# Fitting a helical minibinder to a FAS1 domain

A surface of methionines, prolines and leucines, interspersed with polar groups, poses a double problem. A binder must cover nonpolar shapes closely while compensating any polar groups it takes out of water. Our target, a FAS1 domain-containing protein from fabids, presents such a site.

Target sequence: MFMIFLVLLILSFSESKRTPQVTTRANGGVDDHTDLESAIMEMRSNSYHGFAILLQMLDHTWQPTGTSLTFFVPSDSELSQHPILAYRLQTFLLSHAMPMSLQFNDLVHFPNGTLVPSAQPNRMIRIRNRGRGEFFVNNARIVAPNVCLNSSVKCHGIDKVINYA

Starting minibinder, 63 residues: MRKIIARLVRIVVERIKAEPDYPNQEGTQEFVQQLAEEYGSRDVKNKEELIEYLEELAEELEQ

Modelled complex:
């Protein structure tokens, strides 16, 4: 059921893109990294390779440069159990995001039961906040807060793919 | 927190404007109810009044 996903990976491999923005770093990094590309590198550095690949496949077709986002990133093993059809990839990724930049310290200010819009227009995320060790976005627990912090695109590792009613 | 809430309200307003009818999605209705409980309610009868309420709330939260 994920053959279309695999074909998309092969067909949509990312090369050097147009330089949508320049973030100059003294460490000799690539000058054409966007905030999304910075978050993708942080995901890979923290072993969230599957989600990073999915984002790389989509990043030049849907996201305006400089958009502030927060991703909730399932583990690679969890993603392998949830095949994603190519035409549903954007919905999947946007359903794992909030449309603003929120570190974990920002998230814990939401009271338990708060609804927050996801980046997918027809979906809302319900916060279950019972302390830093028991913080959920819908069914998914945040198990690795602040995996991405170096740009306006934040991300947090979660233990399950987010379900919507 | 006020500015975060204001930005979320404006995002939801743009989504409401994009729909042809009064929003019937349960999540949207619950989001609006949550705001009304926290920041004060208003009787709204149609989509235009809902948008006006939410835009006024966002403006207040941005101050």
């Amino acid at each position: 059921m994920f053959m279309i996903f695999l074909v998309l990976l092969i067909l949509s491999f990312s090369e050097s893109k147009r330089t949508p923005q320049v973030t100059t770093r003294a460490n000799g990094g690539v000058d054409d990294h966007t905030d999304l590309e910075s978050a993708i590198m942080e995901m890979r550095s923290n072993s969230y390779h599957g989600f990073a690949i999915l984002l790389q496949m989509l990043d030049h077709t849907w996201q305006p440069t400089g958009t502030s986002l927060t991703f909730f990133v399932p583990s690679d093993s969890e993603l392998s159990q949830h095949p994603i059809l190519a035409y549903r990839l954007q919905t999947f990724l946007l359903s794992h995001a909030m449309p603003m930049s929120l570190q974990f310290n920002d998230l814990v200010h939401f009271p338990n039961g708060t609804l927050v819009p996801s980046a997918q227009p027809n979906r809302m995320i319900r916060i279950r906040n019972r302390g830093r060790g028991e913080f959920f976005v819908n069914n998914a627990r945040i198990v690795a807060p602040n995996v991405c912090l170096n740009s306006s695109v934040k991300c947090h590792g979660i233990d399950k793919v987010i379900n919507y009613a | 927190m006020r500015k975060i809430i204001a930005r979320l309200v404006r995002i939801v307003v743009e989504r409401i404007k994009a729909e042809p009818d009064y929003p019937n999605q349960e999540g949207t209705q619950e989001f609006v109810q949550q705001l009304a409980e926290e920041y004060g309610s208003r009787d709204v009868k149609n989509k235009e009044e809902l948008i006006e309420y939410l835009e006024e709330l966002a403006e207040e939260l941005e101050q």

All structures and binding effects here are computed rather than measured. Each mutant is made from, and compared with, the best design so far, called the reference. Mutations always refer to the binder.

## 1. p.Arg15Pro

Arg15, in helix 1, hydrogen-bonds to the backbone of target Ser118 and rests against target Pro121. It is changed to proline. The predicted outcome is a decline in binding, so the reference stays. No reliable complex emerges, but proline cannot donate that hydrogen bond and may distort the helix.

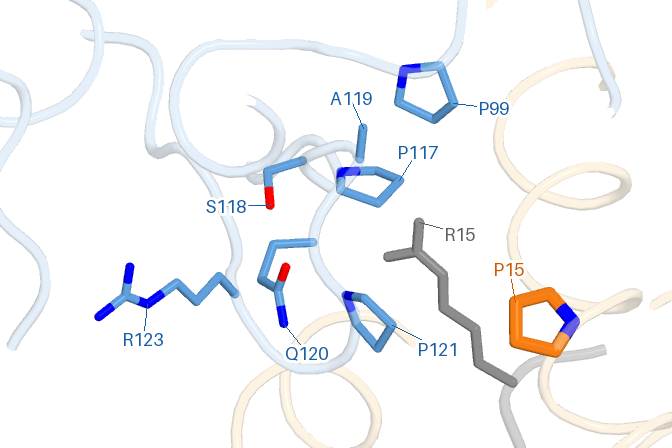
p.Arg15Pro near target Ser118 and Pro121, with the old side chain gray, the new one orange and target residues blue. Throughout, dashed lines are the polar contacts of just the one model drawn; the text goes by what most predictions agree on, which may be fewer bonds.

## 2. p.Arg7Val

Arg7, also in helix 1, lies against target Met100. After p.Arg7Val, predicted affinity is lower, and arginine stays. The mutant's placement is uncertain; valine may be too short to replace arginine's long hydrocarbon stem.

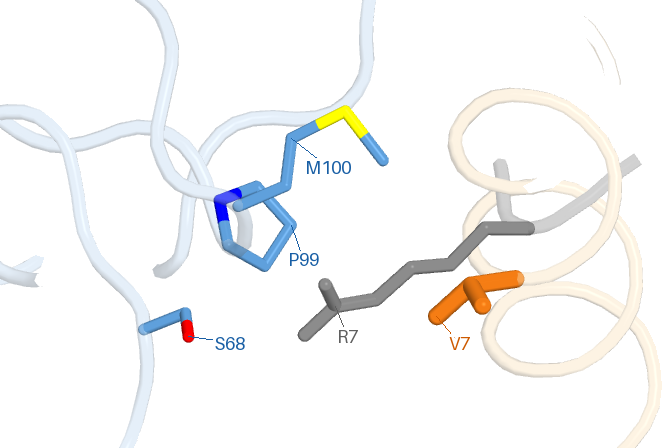
p.Arg7Val, overlaid on the reference complex, near target Pro99 and Met100.

## 3. p.Thr28Ile

Thr28, in helix 3, only grazes target Met124. With p.Thr28Ile, the binder is predicted to bind more tightly and becomes the reference. Isoleucine also just brushes Met124, so contacts do not explain the gain, although a nonpolar side chain may suit methionine better.

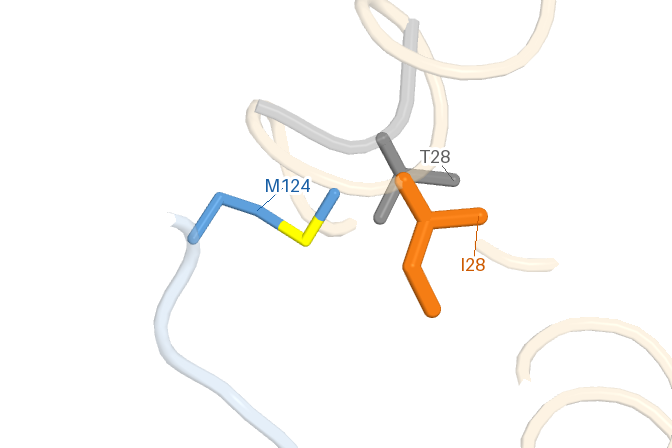
p.Thr28Ile beside target Met124.

## 4. p.Arg15Ser and p.Glu30Tyr

Arg15 meets target Ser118 and Pro121, while Glu30, in helix 3, touches target Leu115 and forms a salt bridge with target Arg126. The double mutant versus the reference: far weaker in prediction, and discarded. Its binding mode is unresolved. Serine probably lacks arginine's reach and tyrosine lacks glutamate's charge, but their effects cannot be separated.

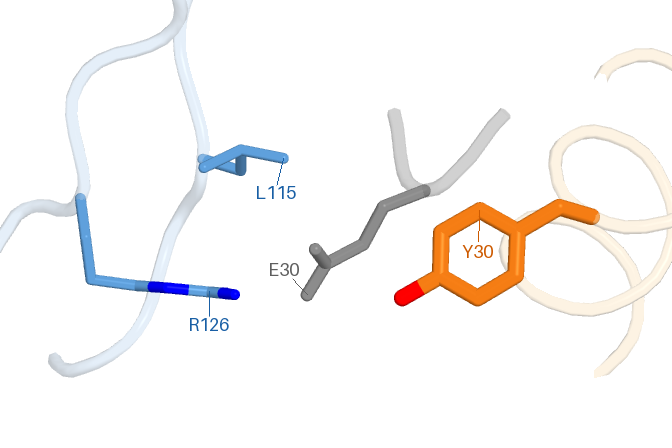
p.Glu30Tyr, overlaid on the reference complex, near target Leu115 and Arg126.

## 5. p.Gln34Leu

Gln34, in helix 3, lies along target Thr114 and Leu115 and hydrogen-bonds to the latter's backbone. It is changed to leucine. The predicted outcome is a large decline, so glutamine stays. There is no dependable structure, but leucine would presumably cover the strand's backbone without offering it a polar partner.

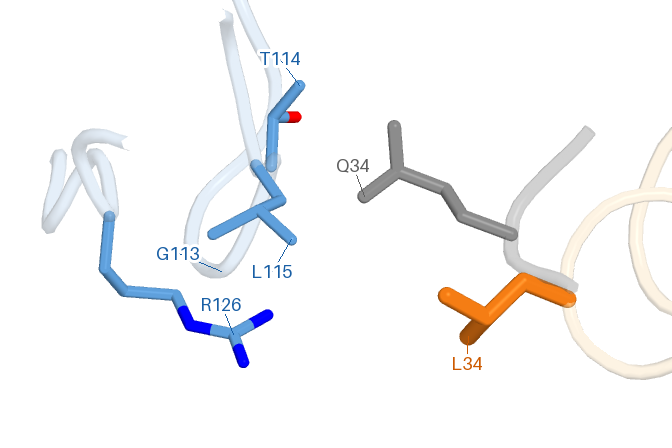
p.Gln34Leu, overlaid on the reference complex, near target Thr114 and Leu115.

## 6. p.Gln34Ile

Isoleucine now replaces the same strand-binding glutamine. After p.Gln34Ile, computed affinity is much lower, and the reference holds. The complex is again uncertain. Two differently shaped hydrocarbons fare alike, suggesting that the amide is what matters.

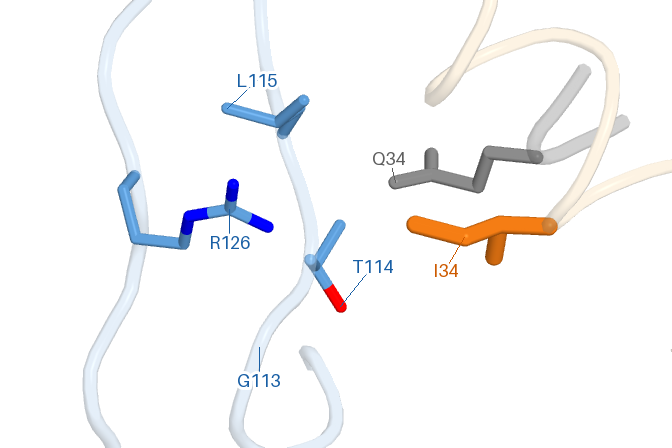
p.Gln34Ile near target Gly113, Thr114 and Leu115.

## 7. p.Ile4Asp and p.Ile11Met

In helix 1, Ile4 nestles among target Met100, Leu102, Asp106 and Phe110, and Ile11 touches target Pro99. With both mutations, the binder is expected to bind far less tightly and is dropped. It cannot be placed reliably. A carboxylate in a greasy patch beside target Asp106 is plausibly costly, though the methionine may contribute too.

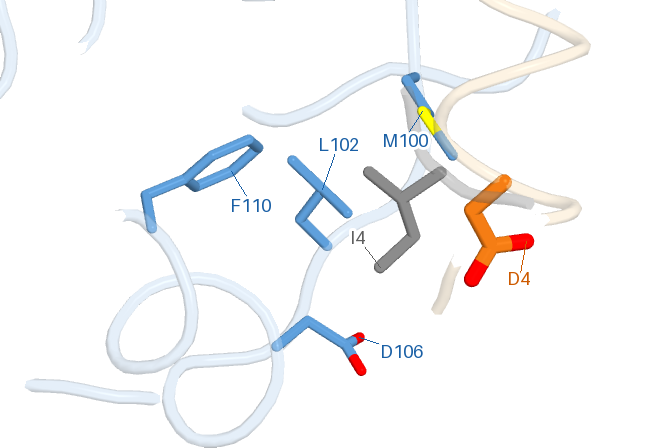
p.Ile4Asp, overlaid on the reference complex, among target Met100, Leu102, Asp106 and Phe110.

## 8. p.Ile11Val

Ile11, against target Pro99, is shortened by one carbon. p.Ile11Val versus the reference: stronger in prediction, and carried forward. Valine keeps the same contact, so the cause is unclear; a smaller residue may let the helix settle more comfortably.

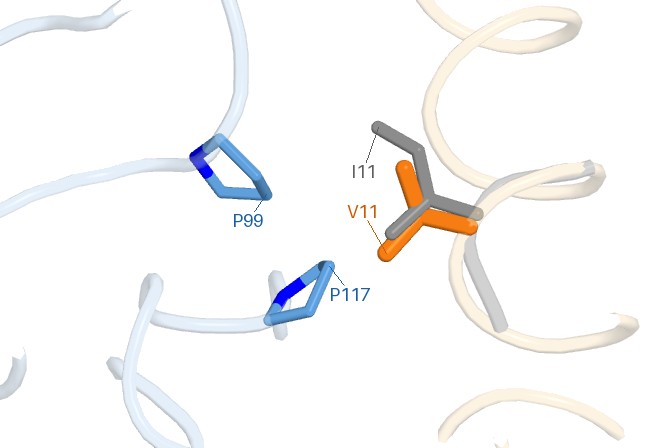
p.Ile11Val near target Pro99 and Pro117.

## 9. p.Phe31Tyr

Phe31, in helix 3, leans on target Met124 in this reference. It gains a hydroxyl by becoming tyrosine. The predicted outcome is a large decline, and the reference stays. No trustworthy arrangement is found; perhaps this version of the binder cannot accommodate the hydroxyl.

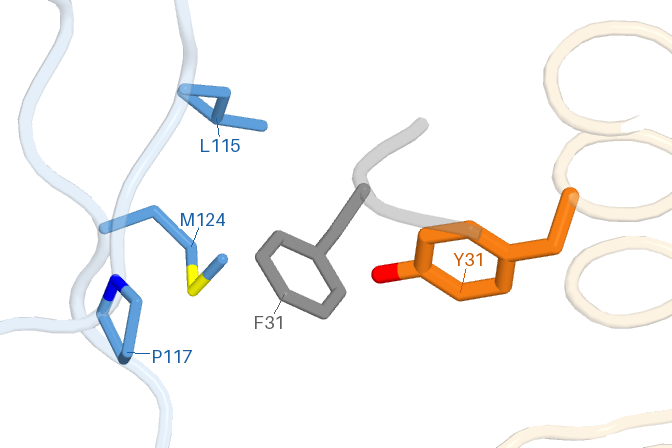
p.Phe31Tyr, overlaid on the reference complex, near target Leu115, Pro117 and Met124.

## 10. p.Phe31Tyr and p.Glu37Asp

The same substitution beside target Met124 is paired with shortening Glu37, a helix 3 residue without lasting target contact. After both mutations, predicted affinity is much lower, and the mutant is set aside. Its placement is undetermined, and Asp37 evidently does not offset the tyrosine here.

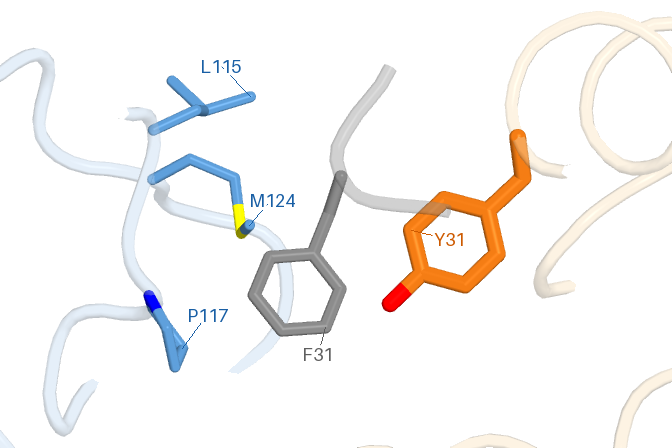
p.Phe31Tyr from the double mutant, overlaid on the reference complex, near target Leu115, Pro117 and Met124.

## 11. p.Pro23Ala and p.Glu37Asp

Neither Pro23, in helix 2, nor Glu37 consistently touches the target. With both mutations, the binder is predicted to bind more tightly and becomes the reference.

The new residues make no steady contact either, but the binder shifts. Its Tyr22 now hydrogen-bonds to the backbone of target Pro121, and its Ile28 settles against target Met124. Removing proline may relax helix 2, although neither mutation is tested alone.

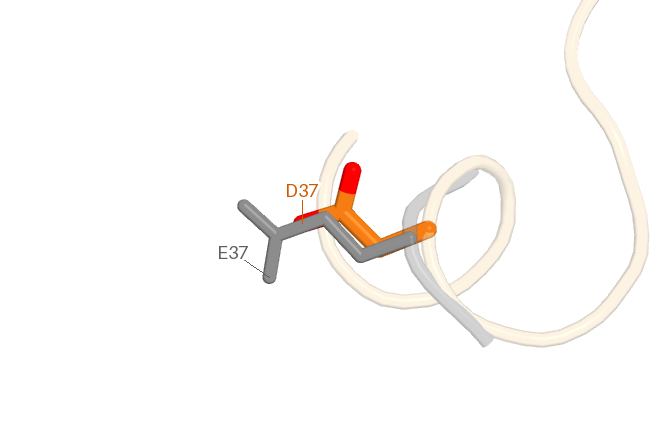
p.Glu37Asp, with no target residue close enough to draw.

## 12. p.Phe31Tyr and p.Lys47Pro

Phe31 now touches target Pro117 and Met124, while Lys47, in helix 4, has no stable target contact. The double mutant versus the reference: far stronger in prediction, and both mutations are kept.

The binder shifts again. Tyr31 spans target Leu115, Pro117 and Met124, binder Leu8 picks up target Pro99, and Pro47 stays off the interface. Since tyrosine was unfavorable twice before, its fit seems to depend on context. Ala23, Pro47 or both may position the helices to accept it.

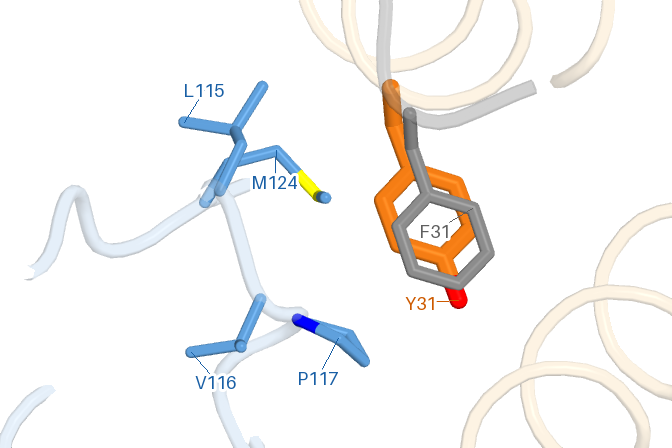
p.Phe31Tyr near target Leu115, Val116, Pro117 and Met124.

## 13. p.Arg15Lys

Arg15, still engaging target Ser118 and Pro121, is changed to lysine, preserving its charge. The predicted outcome is a large decline, so arginine stays. The binder moves, and lysine touches Pro121 without bonding to Ser118. Charge alone seems insufficient; arginine's reach and hydrogen-bonding geometry probably matter.

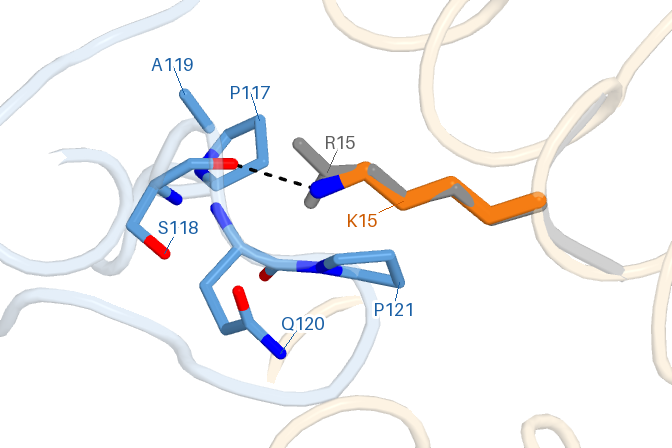
p.Arg15Lys near target Ser118 and Pro121, with the old binder overlaid on the new placement.

## 14. p.Val9Ile and p.Gln25Glu

Val9, in helix 1, lacks a regular target partner, while Gln25, in a loop, rests on target Asn122. After both mutations, predicted affinity is about the same, and the reference stays. The binder shifts, Glu25 only skims Asn122, and binder Leu8 leaves target Pro99. These contacts appear to contribute little.

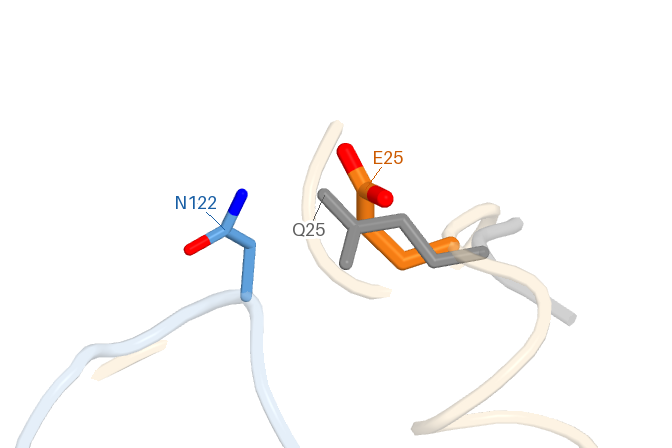
p.Gln25Glu beside target Asn122.

## 15. p.Val9Ile

Val9, outside the interface, is now mutated alone. With p.Val9Ile, the binder is expected to bind about as tightly, so valine stays. Isoleucine finds no lasting partner either. Binder Leu8 again loses target Pro99, supporting the idea that this contact is dispensable.

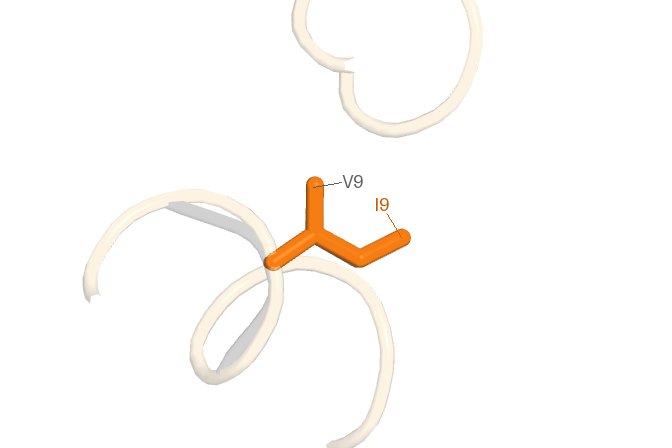
p.Val9Ile, with no target residue near enough to show.

## 16. p.Arg15Val

Valine replaces the arginine that reaches target Ser118 and Pro121. p.Arg15Val versus the reference: far weaker in prediction, and discarded.

Valine retains Pro121 but cannot supply the hydrogen bond. Binder Tyr22 gains target Asn122, while binder Ile4 and Leu8 lose target Asp106 and Pro99, respectively. As with lysine, the missing backbone bond is the likeliest cause.

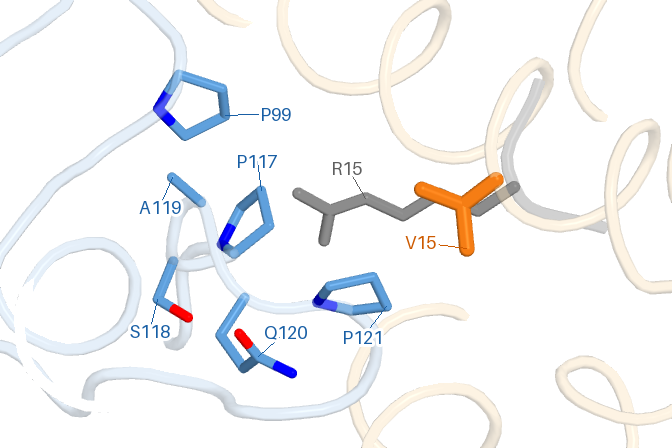
p.Arg15Val near target Pro117, Ser118 and Pro121.

## 17. p.Val11Tyr

Val11, against target Pro99, is changed to the much larger tyrosine. The predicted outcome is a large decline, and valine stays.

Tyrosine reaches both target Pro99 and Pro117, but its binder neighbors lose contacts: Leu8 with Pro99, Val12 with Pro117, and Arg15 with the Ser118 backbone. The ring probably wedges helix 1 away from the target.

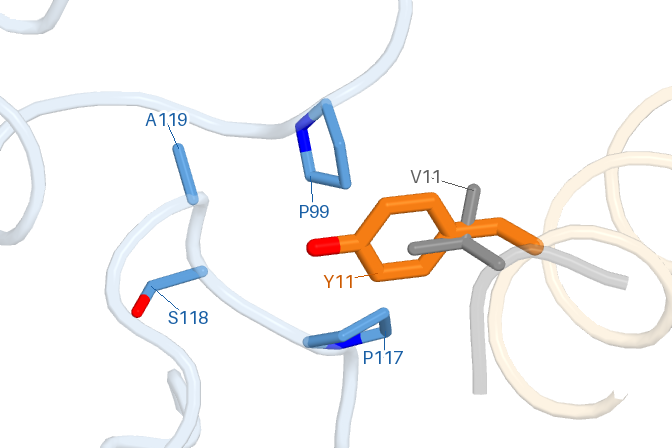
p.Val11Tyr near target Pro99, Pro117 and Ser118.

## The final design and what the target wants

The best design is mutant 12, predicted to bind far more strongly than the start, with a confidently modelled interface. It carries p.Ile11Val, p.Pro23Ala, p.Thr28Ile, p.Phe31Tyr, p.Glu37Asp and p.Lys47Pro.

Final sequence: MRKIIARLVRVVVERIKAEPDYANQEGIQEYVQQLADEYGSRDVKNPEELIEYLEELAEELEQ

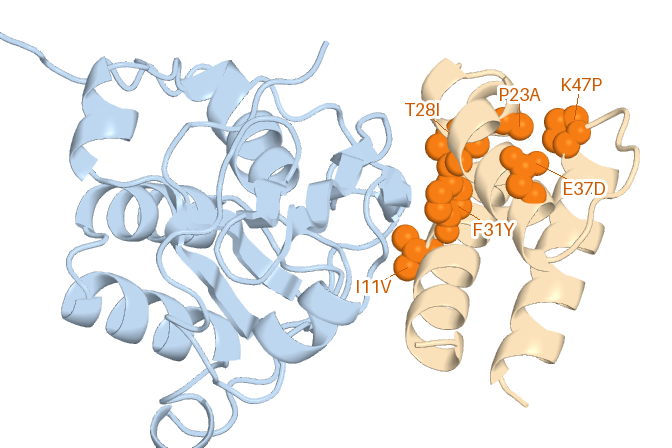
The final complex, with the target pale blue, the binder pale orange and side chains that differ from the start as orange spheres.

The predictions favor a closely fitted nonpolar face on helix 1. Binder Ile4 and Leu8 cover the patch around target Met100 and Phe110, flanked by Met1 and the long Arg7, while Val11 and Val12 meet target Pro99 and Pro117. Position 11 does best small. The roles of positions 1, 8 and 12 rest on modelled contacts alone.

On helix 3, the favored design sets Ile28 against target Met124 and an aromatic ring at position 31 across target Leu115, Pro117 and Met124. Tyrosine is favored there only in the design that also carries Ala23 and Pro47.

The predictions also favor side chains that bond to the target's backbone, above all binder Arg15 to Ser118 and binder Gln34 to Gly113 and Leu115. Binder Tyr22 bonds to target Pro121 and binder Glu30 pairs with target Arg126, though neither is tested alone. The computed results argue against replacing Arg15, even with lysine, making position 34 nonpolar, shortening position 7 to valine, crowding position 11 and, less certainly, putting a negative charge at position 4.